# Learning the Binding Face of a Bacterial Single-Stranded DNA-Binding Protein

The target is a single-stranded DNA-binding protein from Butyricimonas.

Target sequence: MITLEIIGNIGADATIKDINGQKYISFSMANTDTYTTNTGERKETTTWVSCLKKGESSISQYLKKGTQVFVRGSMSINMYDYKGQKTAGINVNVREIFLCSSSKKADPSTSENNNNAPY

Starting nanobody, numbered sequentially along the chain: QVQLQESGGGLVQAGGSLRLSCAASGNISYLFFMGWYRQAPGKEREFVAAIDYDGDTEYADSVKGRFTISRDNAKNTVYLQMNSLKPEDTAVYYCASIFEDYWGQGTQVTVSS

This is the structural model for those sequences.
């Protein structure tokens, strides 16, 4: 078993589905690491993961775009072609999820430019 | 975009077997949970089987013990092995990426008595 821990922001509102009487919660999230170069230039590194959680959770109603969460779970990787390059998709079967802060929740208003959202 | 293509359908006698395949292409990192559904003429589309990326499975009661879903993540392909087929299994079988709402065009399975 390979375990992943990640703090990051949900990319789009979580999808909840009932499959054969069992509930599942699916969402993507991103960790963005920001640093300043020696020349003062600001750089960002973003890592996206796809998350699946089996069962209901009391926090599922709060899993909205922009919400900051901590996720821990079992990791797996699939490979796919993206623009001619082999790319790794990082997947997490969620065992633990926690909200990091409700005050950082972005308004998911209808005016958001979702054309540029990565997940 | 993701494209799903089913194959392996056909005509089979009752008690026979078929193996359906569903090949996924495109941006596949979102295909965490894959499934098979079926629709007989004049009926609602119904759940058959599903498999997550780690191989955990769900089955409808009507096919449990007779059908087996599996996946080959290296090929991004999902399979449905259908054994002990009955005329009641006659339907168009659809592959789906459950959370992304991608659907294949379907493959006909006809089980004759």
């Amino acid at each position: 078993m390979i375990t992943l821990e990640i703090i990051g922001n949900i990319g789009a509102d979580a999808t909840i589905k009932d499959i054969n009487g069992q509930k599942y919660i699916s969402f993507s999230m991103a960790n963005t690491d920001t640093y300043t170069t020696n020349t003062g230039e600001r750089k960002e590194t973003t890592t996206w993961v796809s998350c699946l959680k089996k069962g209901e959770s009391s926090i599922s109603q709060y899993l909205k775009k922009g919400t900051q969460v901590f996720v821990r779970g079992s990791m797996s990787i699939n490979m796919y072609d993206y623009k001619g390059q082999k790319t790794a998709g990082i997947n997490v079967n969620v065992r633990e999820i926690f909200l990091c802060s409700s005050s950082k929740k972005a308004d998911p208003s209808t005016s958001e430019n979702n054309n540029n959202a990565p997940y | 975009q993701v494209q799903l293509q089913e194959s392996g359908g056909g005509l089979v006698q009752a008690g026979g077997s078929l193996r359906l395949s569903c090949a996924a292409s495109g941006n596949i990192s979102y295909l965490f949970f894959m499934g098979w559904y079926r629709q007989a003429p004049g009926k609602e589309r119904e759940f058959v089987a599903a498999i997550d990326y780690d191989g955990d499975t769900e089955y409808a009661d009507s096919v449990k013990g007779r059908f087996t879903i599996s996946r080959d993540n290296a090929k991004n392909t999902v399979y449905l092995q259908m054994n002990s087929l009955k005329p009641e299994d006659t339907a168009v079988y659809y592959c789906a990426s459950i959370f992304e709402d991608y659907w294949g065009q379907g493959t006909q399975v006809t089980v004759s008595s």

Every structure and every binding effect below is computed, not measured; the results are plausible, but they remain predictions.

## 1. Y30D, F32Y and I98F

Should I expect Y30D, F32Y and I98F together to leave binding to the target intact, or change it?

In the parent sequence, the binder's Tyr30 only grazes the target's Ser50 and Pro118. Phe32 does far more, lying against the target's Ser50, Cys51, Leu52, Asn91, Val92 and Asn93. Ile98 sits against the target's Ile19, and its backbone hydrogen-bonds to Lys17.

Change it, for the worse: the mutant is predicted to bind less well than the parent sequence, which stays in place. The model gives no trustworthy pose, so the new contacts can't be read. One possible reason is that F32Y brings a polar hydroxyl into a largely greasy contact, but three edits arrive together and none can be blamed alone.

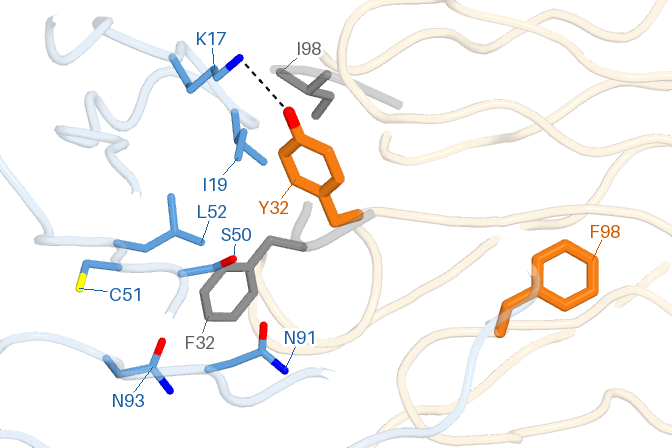
Close-up of F32Y and I98F, with the old side chains gray, the new ones orange and target residues including Lys17, Ile19, Leu52 and Asn93 blue. Only one of the repeated predictions is pictured each time, with dashes for its possible hydrogen bonds; the description keeps to bonds found in a majority of the models.

## 2. Y30D

Say we engineered Y30D alone into the binder. Gain, loss, or no real change in binding?

Tyr30 is in CDR1, at the margin of the interface, with its slight touches on the target's Ser50 and Pro118.

Gain, by prediction: the mutant ranks plainly better and becomes the parent sequence. Asp30 still just brushes Ser50. Elsewhere, the binder's Glu58 now packs on the target's Tyr24 and Phe99 reaches Ile16, while Phe33 lets go of Ile19. These shifts are small and don't clearly explain the gain. What they do suggest is that an aromatic ring isn't needed at this position.

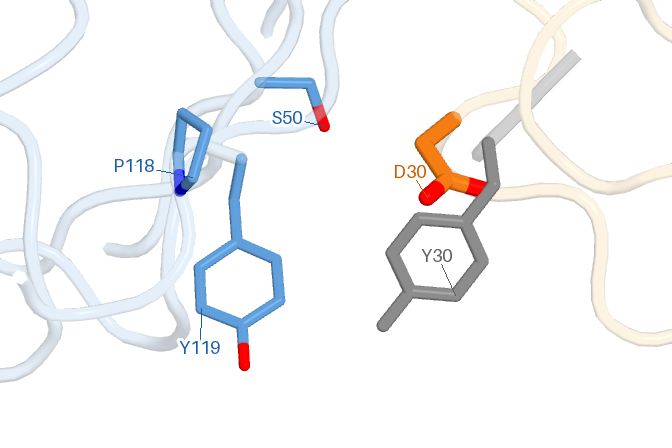
Close-up of Y30D, with the target's Ser50, Pro118 and Tyr119 drawn.

## 3. F32S, F33M and D54Y

How does the mutant with F32S, F33M and D54Y stack up against the parent sequence on binding?

Phe32 covers the target's stretch from Ser50 to Leu52 and the one from Asn91 to Asn93. Its neighbor Phe33 rests on the target's Tyr24 and Leu52. Asp54, in CDR2, packs on the target's Asn93 and hydrogen-bonds to it.

Far behind it, according to the predictions, so the parent sequence is unchanged. No reliable pose comes back, and the replacement contacts are unknown. F32S swaps a large greasy ring for a tiny polar group, which probably leaves much of that surface uncovered. Still, the share of the loss owed to each edit can't be separated here.

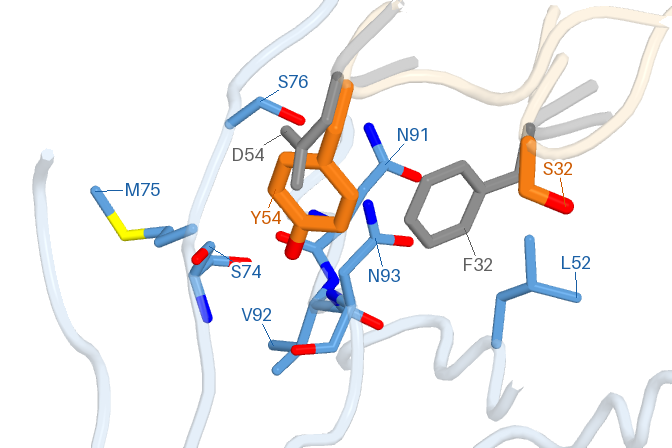
Close-up of F32S and D54Y laid onto the earlier design's pose, with target residues including Leu52, Met75, Asn91 and Asn93 drawn.

## 4. F33L

Does F33L sacrifice binding strength?

This edit touches only Phe33, the CDR1 residue whose ring packs on the target's Tyr24 and Leu52.

Yes, predicted strength is sacrificed, and by a large margin; the parent sequence holds. The mutant's pose is too uncertain to show where Leu33 goes. Leucine is greasy too, but it is smaller and has no aromatic ring, so it may fill the space beside Tyr24 and Leu52 less well, at least with Phe32 and Glu58 around it.

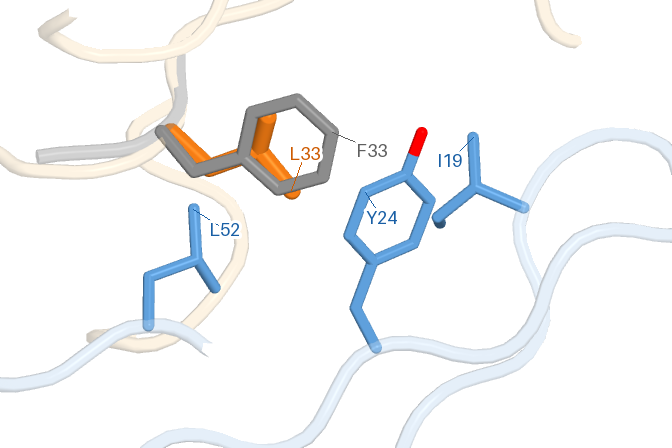
Close-up of F33L laid onto the earlier design's pose, with the target's Ile19, Tyr24 and Leu52 drawn.

## 5. E58I

A quick one: does E58I make the binder bind the target better?

Glu58, in CDR2, packs on the target's Tyr24, hydrogen-bonds to it, and forms a salt bridge with the target's Lys54.

No, predicted binding stays about the same, and the parent sequence is kept. Ile58 gives up both polar interactions and packs instead on the target's Ile19, Asn20 and Gln22. The likely reading is an even trade: greasy contact makes up for the lost charge pairing and hydrogen bond.

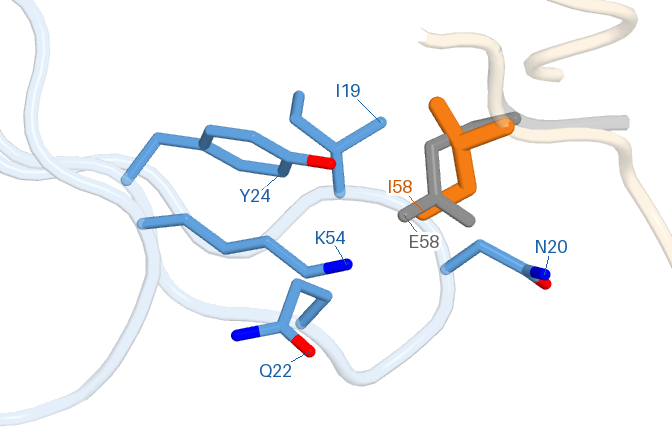
Close-up of E58I, with the target's Ile19, Asn20, Gln22, Tyr24 and Lys54 drawn.

## 6. N27D

Should I expect N27D to leave binding to the target intact, or change it?

Asn27 is at the start of CDR1, where it packs on the target's Tyr82. The edit keeps nearly the same size and shape but replaces a neutral amide with a negative charge.

Change it, for the worse, and heavily so in the predictions. The parent sequence stands. The modelled complex is not dependable enough to list contacts for Asp27. Since size barely changes, the added charge is the natural suspect: it holds water more tightly than an amide does and may sit poorly against Tyr82.

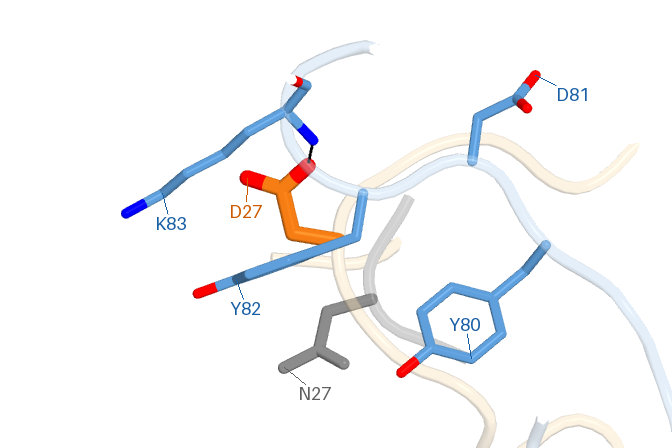
Close-up of N27D, with the target's Tyr80, Asp81, Tyr82 and Lys83 drawn.

## 7. S29I, F32W and F33R

Say we engineered S29I, F32W and F33R into the binder. Gain, loss, or no real change in binding?

Ser29 packs on the target's Tyr80. Phe32 spans Ser50 to Leu52 and Asn91 to Asn93 of the target, and Phe33 lies on Tyr24 and Leu52.

Loss, and a large one, as predicted; the parent sequence carries on. With no settled pose, none of the three new side chains can be placed. F33R puts a positive charge where a greasy ring met Tyr24 and Leu52, which is a plausible source of trouble, though the other two edits may contribute as well.

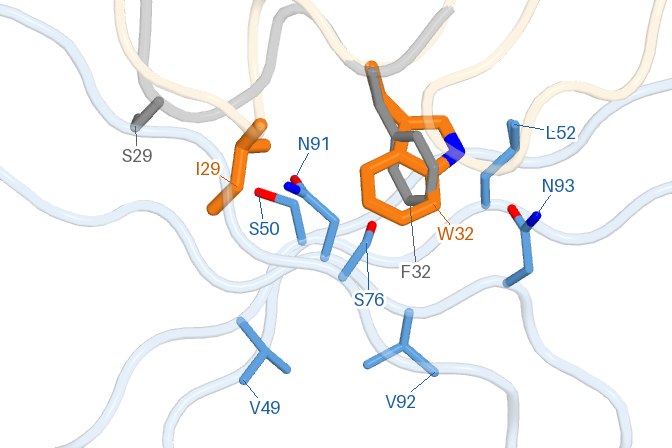
Close-up of S29I and F32W laid onto the earlier design's pose, with target residues including Ser50, Leu52, Asn91 and Val92 drawn.

## 8. F32V, F33L and E58I

How does the mutant with F32V, F33L and E58I stack up against the parent sequence on binding?

Phe32 and Phe33 are the two CDR1 rings over the target's Leu52 region, with Phe33 also on Tyr24. Glu58 holds Tyr24 and Lys54 through polar contacts.

Far ahead of it, by prediction, and it becomes the parent sequence. Val32 keeps only the contacts with Ser50 and Leu52, Leu33 keeps both Tyr24 and Leu52, and Ile58 packs on Ile19 and Tyr24. F33L alone was predicted to be very harmful and E58I alone neutral, so the gain depends on F32V, on the combination, or on both. F32V has not been tried by itself, and the contact list, which shrinks at position 32, doesn't settle the matter.

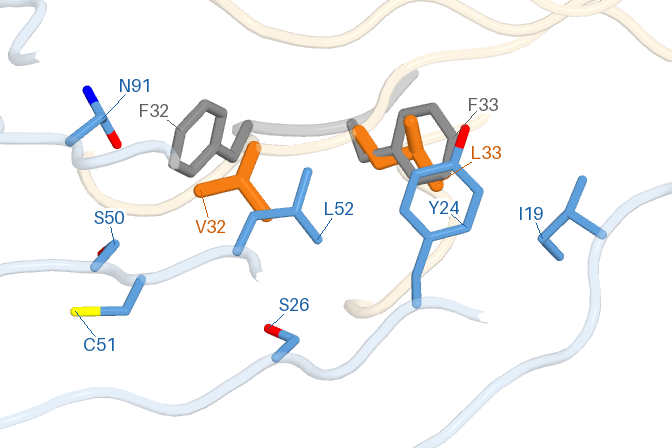
Close-up of F32V and F33L, with target residues including Ile19, Tyr24, Ser50, Leu52 and Asn91 drawn.

## 9. D52E

Does D52E sacrifice binding strength?

Asp52, in CDR2, hydrogen-bonds to the target's Asn93. The edit keeps the negative charge and lengthens the side chain.

Yes, some predicted strength is sacrificed, and the parent sequence remains. Glu52 drops Asn93 and turns to the target's Tyr24, Leu52 and Lys54, with a hydrogen bond to Tyr24 and a salt bridge to Lys54. Nearby, Tyr53 gains hydrogen bonds to the backbone of Ile77 and Asn78, Val32 loses Ser50, and Ile58 exchanges Ile19 for Asn20. The extra length probably disturbs its neighbors more than the new polar contacts repay.

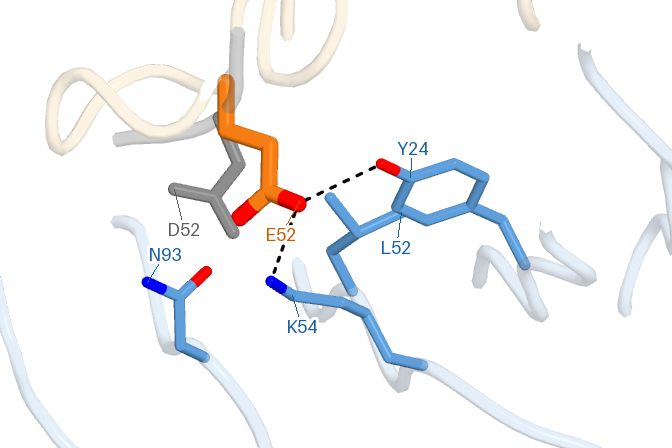
Close-up of D52E, with the target's Tyr24, Leu52, Lys54 and Asn93 drawn.

## 10. I28P, V32Y and I58E

Another quick one: do I28P, V32Y and I58E make the binder bind the target better?

Ile28 packs on the target's Tyr80, and its backbone hydrogen-bonds to Asn78. Val32 touches Ser50 and Leu52, and Ile58 covers Ile19 and Tyr24.

No, it is predicted to bind far worse, and the parent sequence is retained. The pose is unreliable, so the new contacts stay unknown. Proline is rigid and has no backbone N–H, so I28P may upset the loop, but the trio gives no way to divide the blame.

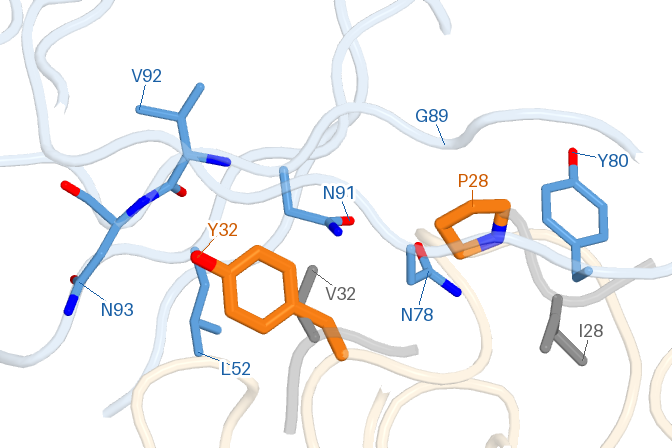
Close-up of I28P and V32Y, with target residues including Leu52, Asn78, Tyr80 and Asn91 drawn.

## 11. D52G

Should I expect D52G to leave binding to the target intact, or change it?

Asp52 is again the residue in question, with its hydrogen bond to the target's Asn93. Glycine removes the side chain altogether.

Change it, for the worse, with a large predicted drop. The parent sequence is untouched. No believable pose emerges. Glycine can supply neither the acid group nor the hydrogen bond it makes, and it also loosens the backbone; either could account for the loss.

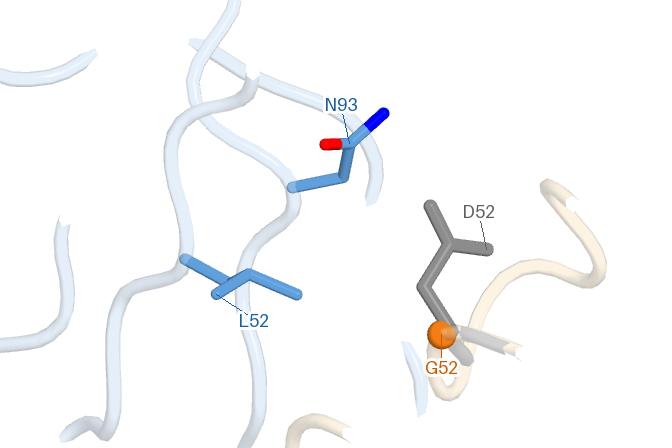
Close-up of D52G, with the target's Leu52 and Asn93 drawn.

## 12. G26A

Say we engineered G26A into the binder. Gain, loss, or no real change in binding?

Gly26 sits just ahead of Asn27 and makes only faint contact with the target's Tyr80, Asp81 and Tyr82.

Loss, predicted to be large, so the parent sequence stays. Ala26 has no lasting contact with the target. Around it, Asn27 loses Tyr82, Ile28 loses Tyr80 and Val32 loses Ser50. New polar contacts appear too: Asp30 to Asn78, Asp52 to Lys54, and Tyr53 to the backbone of Val92. Even one added methyl group may shift CDR1 off its preferred footing.

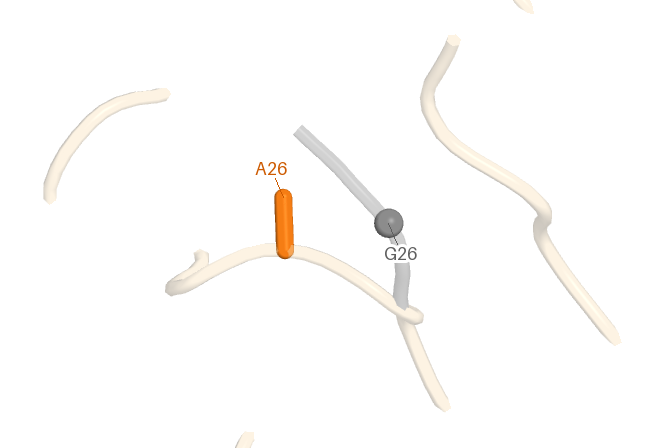
Close-up of G26A with the old binder laid onto the new pose, where no target residue is close enough to be drawn.

## 13. D54Y

How does the D54Y mutant stack up against the parent sequence on binding?

Asp54 hydrogen-bonds to the target's Ser74 and Asn93 and packs on Asn93.

Far behind it, in the predictions; the parent sequence is kept. Tyr54 actually touches more of the target, packing on Ser74, Met75, Ser76 and Asn93 and hydrogen-bonding to the backbone of Met75. Meanwhile Val32 loses Ser50, Ile58 swaps Ile19 for Gln22, and the binder's Asn76 loses its hydrogen bond to the backbone of Met79. The bulky ring seems to gain local contact at the expense of the wider fit.

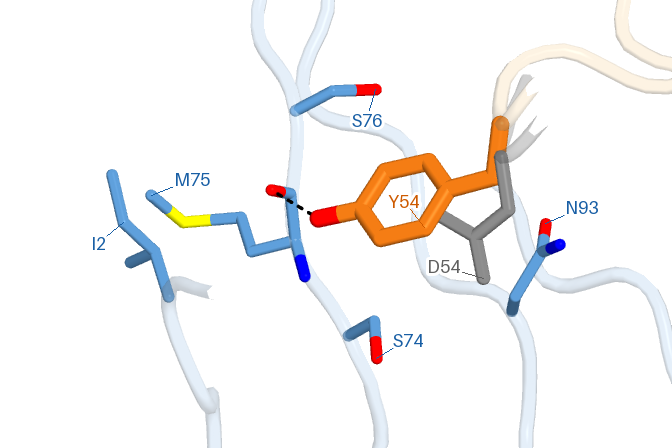
Close-up of D54Y, with the target's Ile2, Ser74, Met75, Ser76 and Asn93 drawn.

## 14. S29F

Does S29F sacrifice binding strength?

Ser29 packs on the target's Tyr80, and its backbone hydrogen-bonds to the same residue.

Yes, predicted strength falls plainly, and the parent sequence persists. Phe29 leaves Tyr80 and merely skims the target's Trp48 and Ser50. Asn27 also loses Tyr82, and Val32 loses Ser50. A large ring is probably too big for the spot that serine occupies.

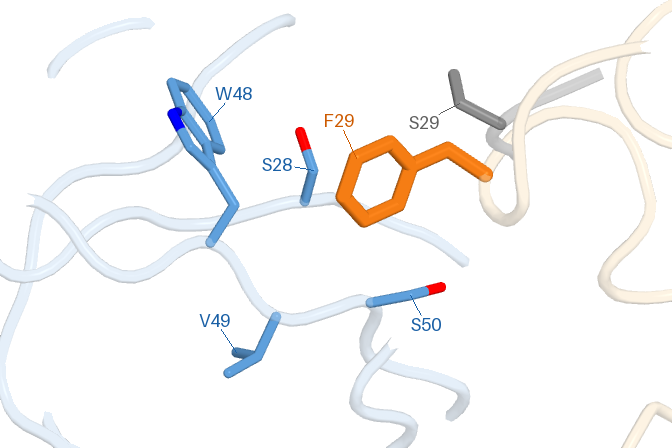
Close-up of S29F with the old binder laid onto the new pose, with the target's Ser28, Trp48, Val49 and Ser50 drawn.

## 15. F99Y

Quickly again: does F99Y make the binder bind the target better?

Phe99, in CDR3, packs on six target residues: Thr15, Ile16, Lys17, Tyr24, Ser26 and Leu52. The edit adds a single hydroxyl to its ring.

No, it is predicted to bind far worse, and the parent sequence stays. The model can't place Tyr99 with confidence. As the ring itself is retained, the likely problem is the hydroxyl, which needs both room and a polar partner.

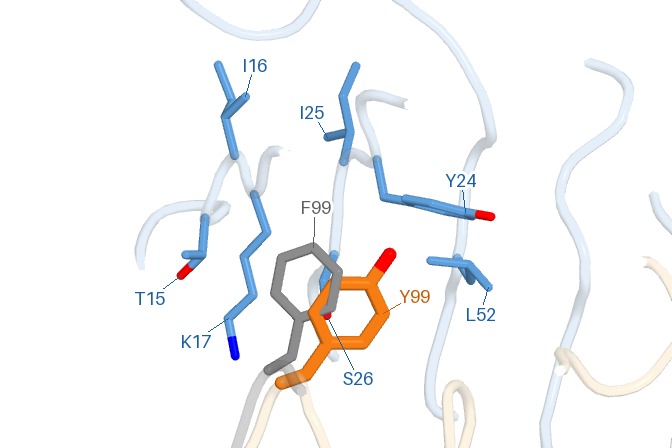
Close-up of F99Y, with target residues including Thr15, Lys17, Tyr24, Ser26 and Leu52 drawn.

## 16. Y53F

Should I expect Y53F to leave binding to the target intact, or change it?

Tyr53, in CDR2, packs on the target's Ser76 and Asn91 and hydrogen-bonds to Asn91. This edit takes a hydroxyl away.

Change it, for the better: the mutant has a plain predicted gain and becomes the parent sequence. Phe53 loses the hydrogen bond but packs on Leu52, Ser76, Asn91, Val92 and Asn93. Asp52 gains a salt bridge with the target's Lys54, while Asp54 no longer packs on Asn93. The broader greasy contact plausibly outweighs the lost hydrogen bond.

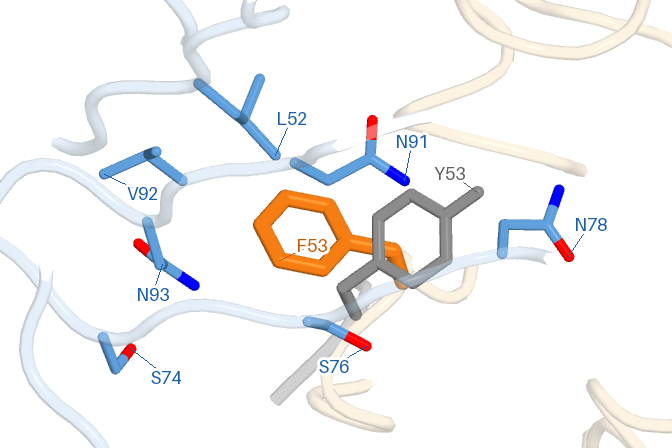
Close-up of Y53F, with target residues including Leu52, Ser76, Asn91, Val92 and Asn93 drawn.

## 17. F99R

Say we engineered F99R into the binder. Gain, loss, or no real change in binding?

Phe99 still has its broad contact, from Thr15 through Lys17 and across Tyr24, Ser26 and Leu52 of the target.

Loss, and a large one by prediction; the parent sequence is unchanged. Arg99 packs on Ser26, Ser50 and Leu52 and hydrogen-bonds to Ser26 and to the backbone of Phe27 and Cys51. Leu31, Val32 and Leu33 pick up some contacts, but Asn27 and Ile28 lose theirs with Tyr80, and Asp52 loses its salt bridge with Lys54. A charged, flexible chain is a poor stand-in for a greasy ring, even with new hydrogen bonds.

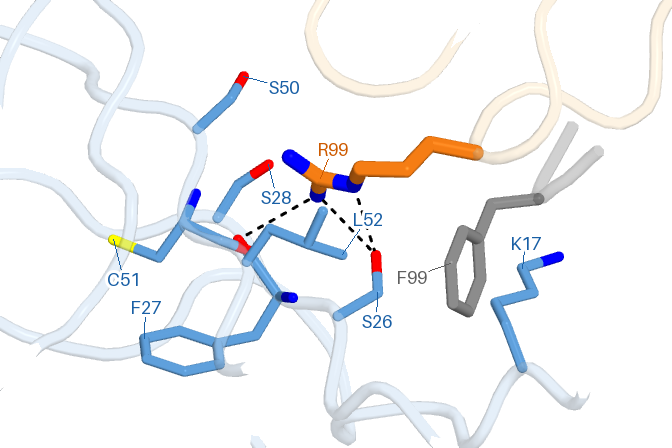
Close-up of F99R, with target residues including Lys17, Ser26, Phe27, Cys51 and Leu52 drawn.

## What this target wants from a binder

The best design overall carries Y30D, F32V, F33L, Y53F and E58I, and is predicted to bind far better than the start.

Final sequence: QVQLQESGGGLVQAGGSLRLSCAASGNISDLVLMGWYRQAPGKEREFVAAIDFDGDTIYADSVKGRFTISRDNAKNTVYLQMNSLKPEDTAVYYCASIFEDYWGQGTQVTVSS

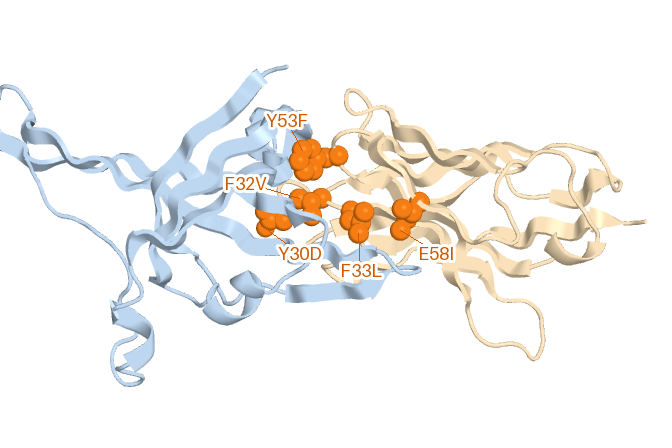
The whole final complex, with the target pale blue, the binder pale orange and the side chains that differ from the start shown as orange spheres.

The predictions favor a greasy center framed by well-placed polar groups. At position 99, keep phenylalanine: both a hydroxyl and a positive charge are predicted to be very costly there. At 53, phenylalanine is favored over tyrosine, spreading over the target's Leu52 and Asn91 to Asn93.

Positions 32, 33 and 58 are best considered together. Valine, leucine and isoleucine work as a set, yet leucine at 33 fails alone in the earlier setting, and valine at 32 is untested alone. Isoleucine at 98 packs on the target's Ile19, but its one replacement came with other edits, so its importance is less certain.

At 52 and 54, keep aspartate. In the final model these acids reach the target's Lys54, Ser74 and Asn93; a longer acid or no side chain at 52, or a bulky ring at 54, is predicted to hurt.

Along the early part of CDR1, keep glycine at 26, neutral asparagine at 27 and small serine at 29, near the target's Tyr80 and Tyr82. Aspartate is favored over tyrosine at 30, for reasons the contacts leave open.

Above all, avoid judging an edit by its new contacts alone. Several mutants gain hydrogen bonds or packing and are still predicted to bind worse, often as neighboring residues lose their hold.